# Fitting a minibinder to a stress-response A/B barrel protein

A lysine sits on a helix of our target, a stress-response A/B barrel domain-containing protein from sordariomyceta fungi. It offers a binder both a charged tip to pair with and a hydrocarbon stem to lean against.

Target sequence: MANRVHRITMFKLPSKDDQAKLLDQYHKLDASQQRDGKPYILSMVVGTADEDARSQGFTFVSKTEFASMDDMKYYDDGCQAHQALKDFVKGNLKPEGVTTVYFQPQAMGGVDHASK

Starting minibinder, 94 residues: NQNFEKEDRMLLGLAQEHEKRQEALLKYQREVRANRGKMSAAEQQKAEAKIAKEEKELLAFNQYAMGKAKSRKAQGISSEVSEKVLAALFARQI

The predicted pose of the binder on its target:
Amino acid sequence: MANRVHRITMFKLPSKDDQAKLLDQYHKLDASQQRDGKPYILSMVVGTADEDARSQGFTFVSKTEFASMDDMKYYDDGCQAHQALKDFVKGNLKPEGVTTVYFQPQAMGGVDHASK
Amino acid sequence: NQNFEKEDRMLLGLAQEHEKRQEALLKYQREVRANRGKMSAAEQQKAEAKIAKEEKELLAFNQYAMGKAKSRKAQGISSEVSEKVLAALFARQI
Repeated sequence: MANRVHRITMFKLPSKDDQAKLLDQYHKLDASQQRDGKPYILSMVVGTADEDARSQGFTFVSKTEFASMDDMKYYDDGCQAHQALKDFVKGNLKPEGVTTVYFQPQAMGGVDHASK
Repeated sequence: NQNFEKEDRMLLGLAQEHEKRQEALLKYQREVRANRGKMSAAEQQKAEAKIAKEEKELLAFNQYAMGKAKSRKAQGISSEVSEKVLAALFARQI
């Protein structure tokens, strides 16, 4: 768990149908993601945003974790499964915004981390 | 009408140029990553600086193209081409 690279991508995707299609694409991404024949995405959590006035139009979130910055950069530019998802969004969906950030944890807390 | 067709061609051209440059950058990044073990620290730093520069230029180009598509929509003009161009430009952020 320590020294993973965490990545968050948020979508302004107002169509519920588009949200369902994107969720399906993330299932396909998880099923086929690999580097040198091995799955390399250590964690993938995906969901639609619950209603909240502070969401600013973001409706869909994915969070991924990688063993290294190199694996995260491979996700950007070498992963065929991820490219297929990008191509699907480009050809089939109507996002109004997308934001991606990535980071290495500087603090990890909460009750689940207390049992280290 | 004639103005819509000209603007659609412009928007498609911007999206196509962005896609070509993005693909070239991705290919270069893969090449740099594949050769990393054979590169000096100075060579790695130079390659990373080249990547960072092109990423910055592509982001600025993306923002310009998005601005054109959004300005068209703000004028009450909606087109399938503008939506497809925006989707392509946002897909880069994924």

All structures and binding effects here are computed, and only experiments could confirm them.

That lysine is target K90. We compare each mutant with the template, meaning the best design so far.

## R33→Y

Binder R33, in helix 1, forms a salt bridge with target D77 and touches D70, but lies near the target's positive R35. What does tyrosine do to the strength of the complex?

It weakens it, in the prediction. Y33 retains only the D70 contact, suggesting that the bridge is worth more than relief from repulsion.

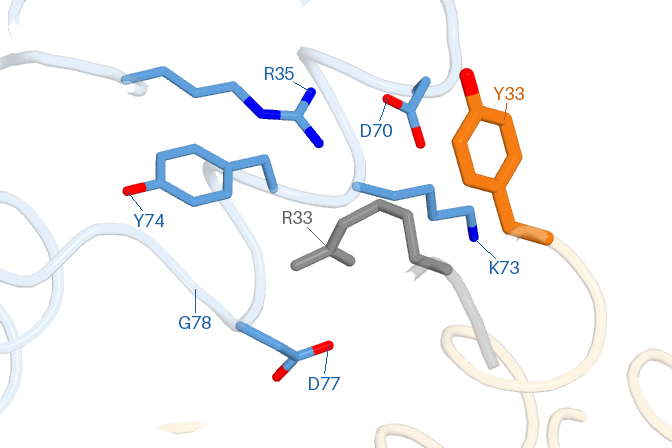
R33→Y, with the old side chain gray, the new one orange, and target residues including R35, D70 and D77 blue. Throughout, dashed lines are the polar contacts of just the one model drawn; the text goes by what most predictions agree on, which may be fewer bonds.

## E19→P

Binder E19, also in helix 1, pairs with target K90. Does the proline mutant retain less affinity than the template?

Yes, far less is predicted, and no reliable binding arrangement emerges. Proline removes the charge and, lacking a backbone NH, probably disrupts the helix.

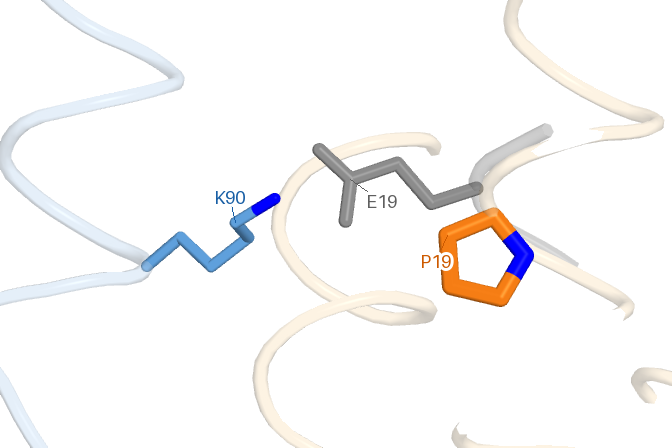
E19→P beside target K90.

## R30→H

In helix 1, binder R30 rests against target D77 and hydrogen-bonds to its backbone. Does histidine improve complementarity?

No, modelled binding is about the same, so the template stands. H30 keeps the hydrogen bond, which may be what matters, while its packing on D77 and that of binder R33 on target D70 lapse.

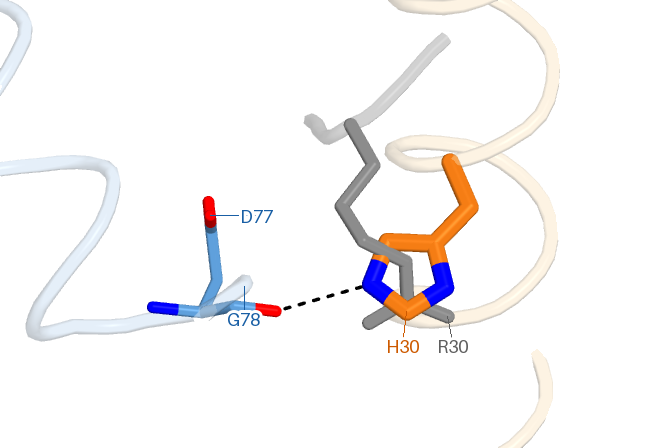
R30→H near target D77 and G78.

## Q93→F

Binder Q93, at the end of helix 3, touches target V98 and makes a backbone hydrogen bond to T100. Is binding diminished with phenylalanine?

No, it is predicted to be greatly enhanced, and F93 enters the template. The partners stay the same, but a nonpolar ring plausibly suits the valine on this target strand better than a polar amide does.

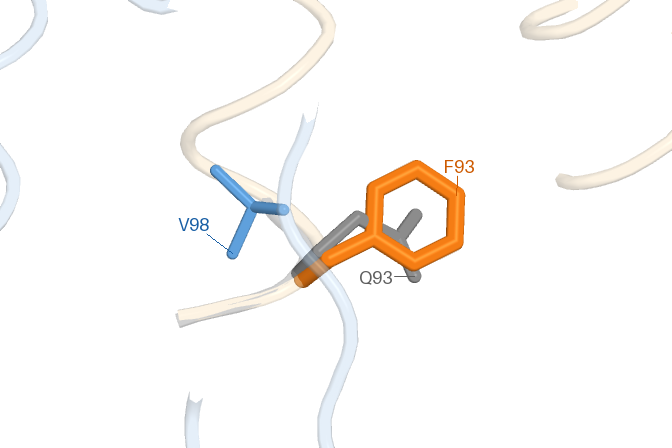
Q93→F beside target V98.

## E19→D

Aspartate shortens binder E19, the salt-bridge partner of target K90. Judge this mutant: does binding drop?

No, computed binding holds roughly steady, and E19 stays. D19 still makes the bridge, so either length of acid appears to serve.

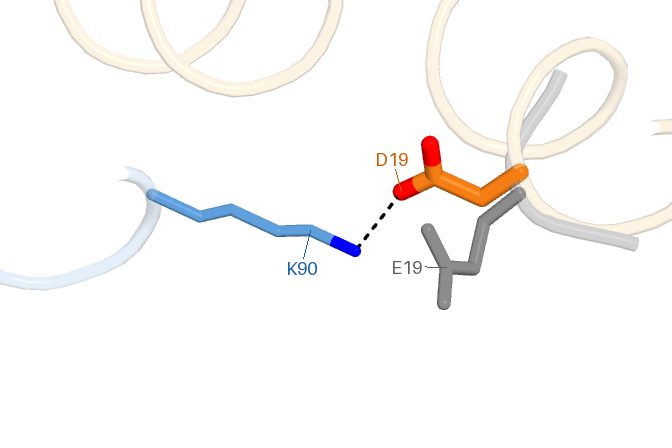
E19→D beside target K90.

## R33→Y again

With F93 in place, binder R33 still pairs with target D77, close to R35. What does tyrosine do to this complex?

The modelled complex is much weaker. Y33 finds no lasting partner, and binder R30 loses its hydrogen bond to target D77. Removing the bridge may loosen this whole stretch of helix 1.

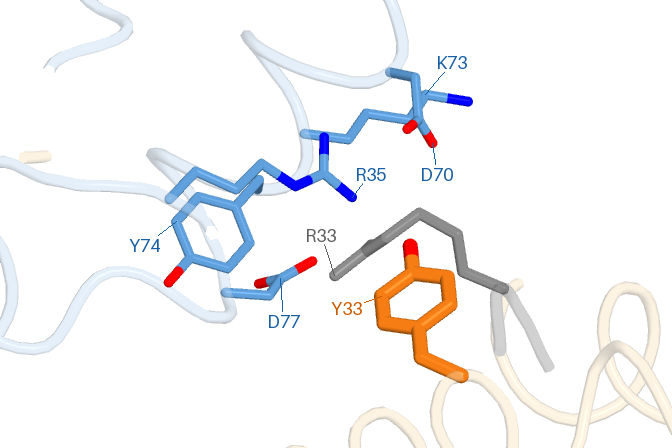
R33→Y near target R35, D70 and D77.

## F90→D

Binder F90, in helix 3, lies across target P95, E96, G97 and V98. Does the aspartate mutant hold less affinity than the template?

Yes, its expected affinity is lower. D90 gains a hydrogen bond to the G97 backbone but leaves E96, and binder I94 loses touch with target V98. A small acid probably covers this surface less well than a ring.

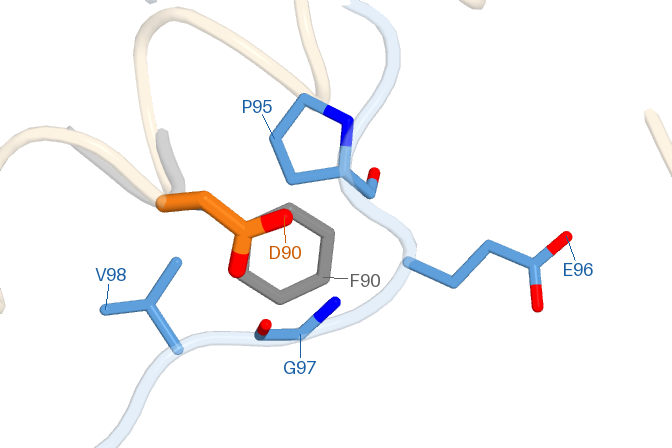
F90→D against target P95, E96, G97 and V98.

## R33→H

Histidine replaces binder R33, removing the arginine that bridges to target D77 beside R35. Does the interface fit better?

No, predicted binding worsens. H33 only grazes target R35 and D70, and binder R30 stops resting on target D77. Histidine is likely too short and too seldom charged to sustain the bridge.

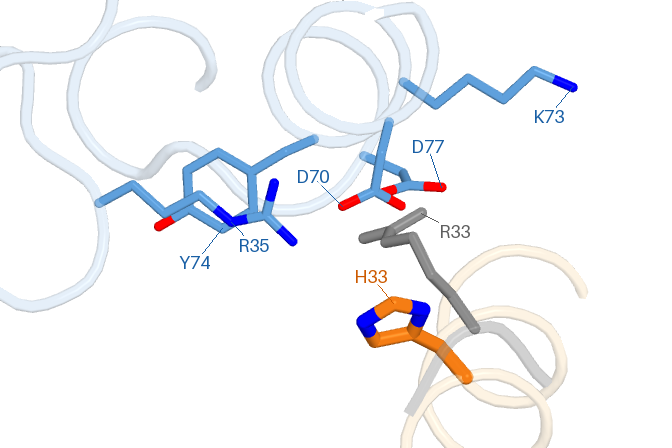
R33→H near target R35, D70 and D77.

## R33→E

Glutamate reverses the charge of binder R33, which has both target R35 and D77 nearby. Is binding diminished?

Yes, the prediction has it diminished. The bridge disappears, E33 sits near the target's negative D70, and binder R30 no longer leans on target D77. The acids seem to govern this patch more than R35 does.

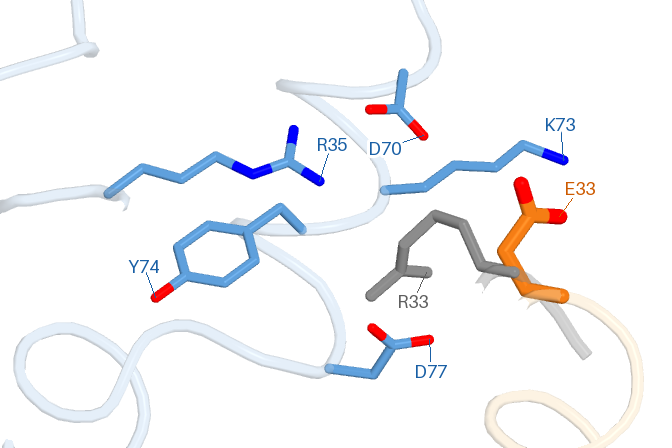
R33→E among target R35, D70 and D77.

## R36→V

Binder R36, further along helix 1, has no persistent target contact in this template. Consider valine: does binding fall?

No, it stays about level in the model, and R36 is kept. V36 also finds no steady partner, which probably explains the indifference.

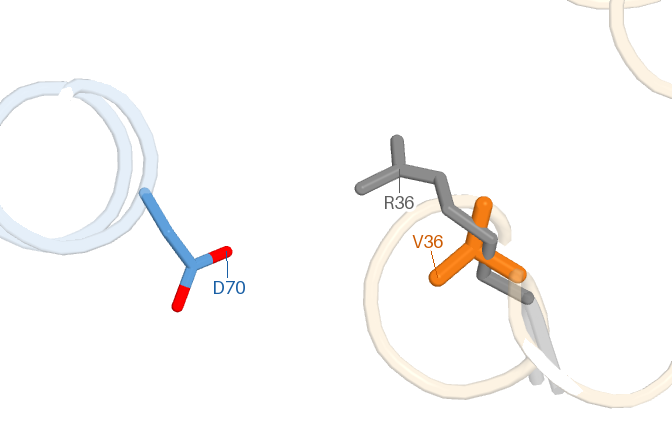
R36→V with target D70.

## A87→L

Binder A87, in helix 3, nestles against target K90 and P95. How does leucine affect the strength of the complex?

It is predicted to weaken it sharply. L87 touches only P95, while binder E83 and A88 lose their packing on target K94 and K90, respectively. The extra bulk likely props the helix away.

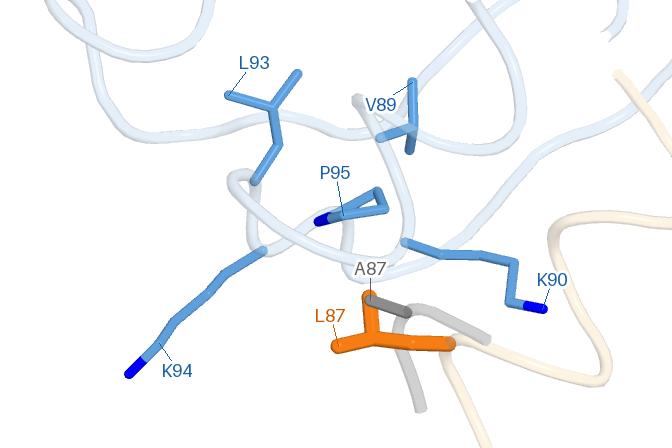
A87→L near target K90, K94 and P95.

## I94→P

The binder's terminal I94 sits against target F11, K86, V89 and V98, with a backbone hydrogen bond to R7. Does the proline mutant keep less affinity than the template?

Yes, computed affinity is far lower. The binder cannot be placed with confidence, so its new contacts are unknown. Proline may both underfill this largely nonpolar pocket and misdirect the backbone.

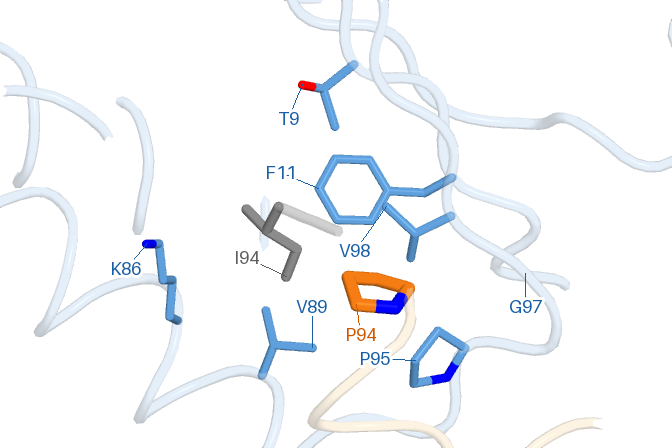
I94→P laid onto the template's pose, near target F11, K86, V89 and V98.

## A88→V

Binder A88, in helix 3, touches target K90. Does valine improve complementarity?

Yes, predicted binding improves, and V88 joins the template. Its partner is still K90, and the added methyl groups plausibly cover more of the lysine's stem.

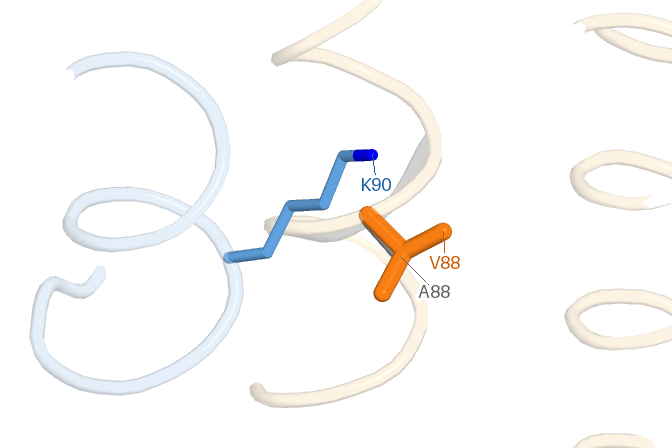
A88→V beside target K90.

## F90→R

Arginine replaces binder F90, whose ring spans target P95 through V98, including the acidic E96. Is binding reduced?

Yes, modelled binding is reduced. R90 touches P95 and E96 and hydrogen-bonds to their backbones, but abandons G97 and V98. Binder E83 also parts from target K94, and binder A87 from target P95. As with aspartate, polar bonds apparently cannot repay the lost packing.

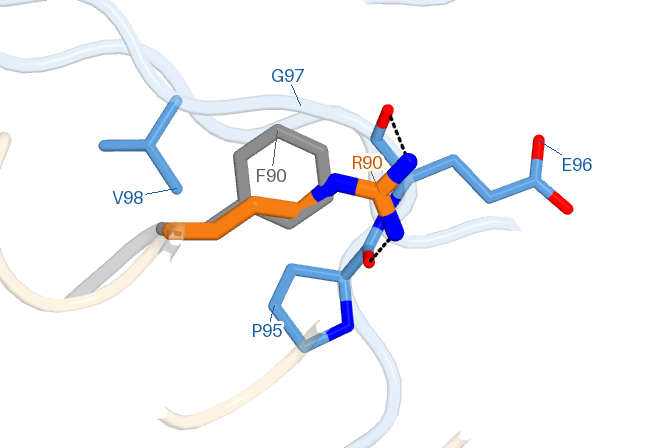
F90→R against target P95, E96, G97 and V98.

## Q22→E

Binder Q22, a helical turn from E19, makes no regular contact with the target. Weigh up glutamate: does binding drop?

No, it climbs in the prediction, and E22 is carried forward. It forms a salt bridge with target K90, which binder E19 now also leans on, although binder R30 loses its packing on target D77. The added acid probably helps hold the lysine's tip.

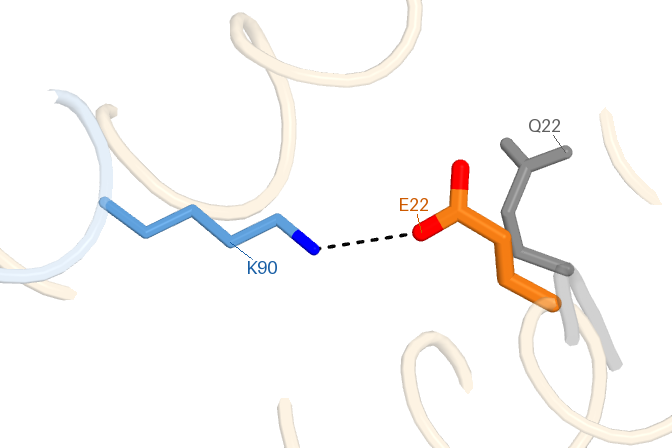
Q22→E beside target K90.

## A87→M

Methionine, long and flexible, replaces binder A87 against target K90 and P95. What happens to the strength of the complex?

Its computed strength falls. M87 reaches target K90 through K94, and binder R30 gains packing on target D77 and G78. However, the P95 contact goes, target K90 loses its bridge to binder E22 and packing with E19, and binder K73 loses its bridge to target E96. As with leucine, bulk seems to displace useful contacts elsewhere.

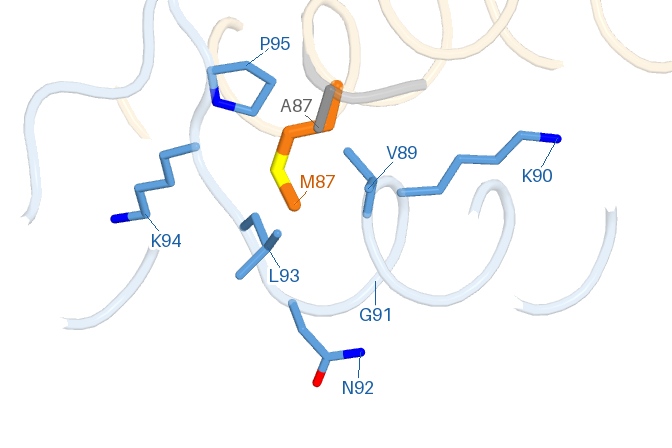
A87→M beside target V89 through P95.

## R33→Y revisited

In the current template, binder R33 touches target Y74 and bridges to D77, still near R35. Does the tyrosine mutant retain less affinity?

Yes, it is expected to retain less. Y33 hydrogen-bonds to target R35 but gives up Y74 and D77, apparently a poor exchange.

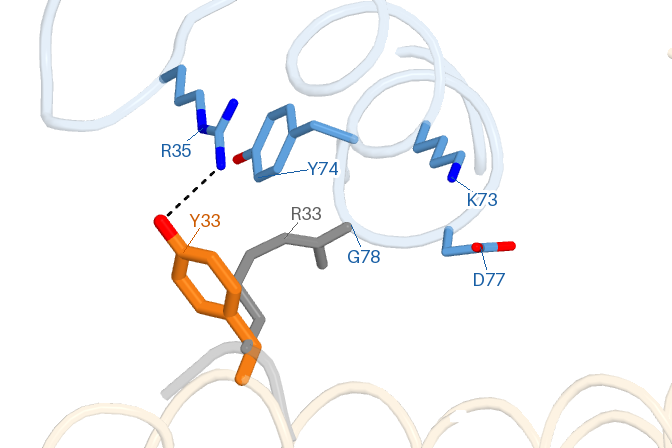
R33→Y near target R35, Y74 and D77.

## What this target wants

The best design carries Q22→E + A88→V + Q93→F. It is predicted to bind far better than the start, with a confidently modelled interface.

Final sequence: NQNFEKEDRMLLGLAQEHEKREEALLKYQREVRANRGKMSAAEQQKAEAKIAKEEKELLAFNQYAMGKAKSRKAQGISSEVSEKVLAVLFARFI

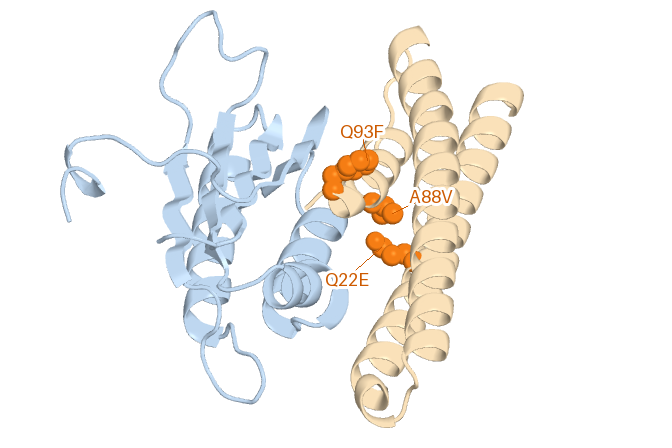
The final complex, with the target pale blue, the binder pale orange, and the mutated side chains E22, V88 and F93 as orange spheres.

The predictions favor surrounding target K90, with acids at binder positions 19 and 22 for its charge and compact nonpolar residues, A87, V88 and A91, for its stem. Room appears to be very local: valine beats alanine at 88, while leucine and methionine both lose to alanine at 87.

Along the target's strands, they favor hydrophobic side chains: binder F90 over target P95 through V98, binder F93 against target V98, and binder I94 reaching target F11 and the neighboring helix. At target D77 they favor binder R33 despite the positive charge nearby, supported by a hydrogen bond from arginine or histidine at binder position 30. Binder R36 bridges to target D70 in the final model, although valine is tolerated there in an earlier template.

On the binder, the predictions argue against proline at 19 or 94, bulk at 87, charged replacements for F90, and trading R33 for tyrosine, histidine or glutamate.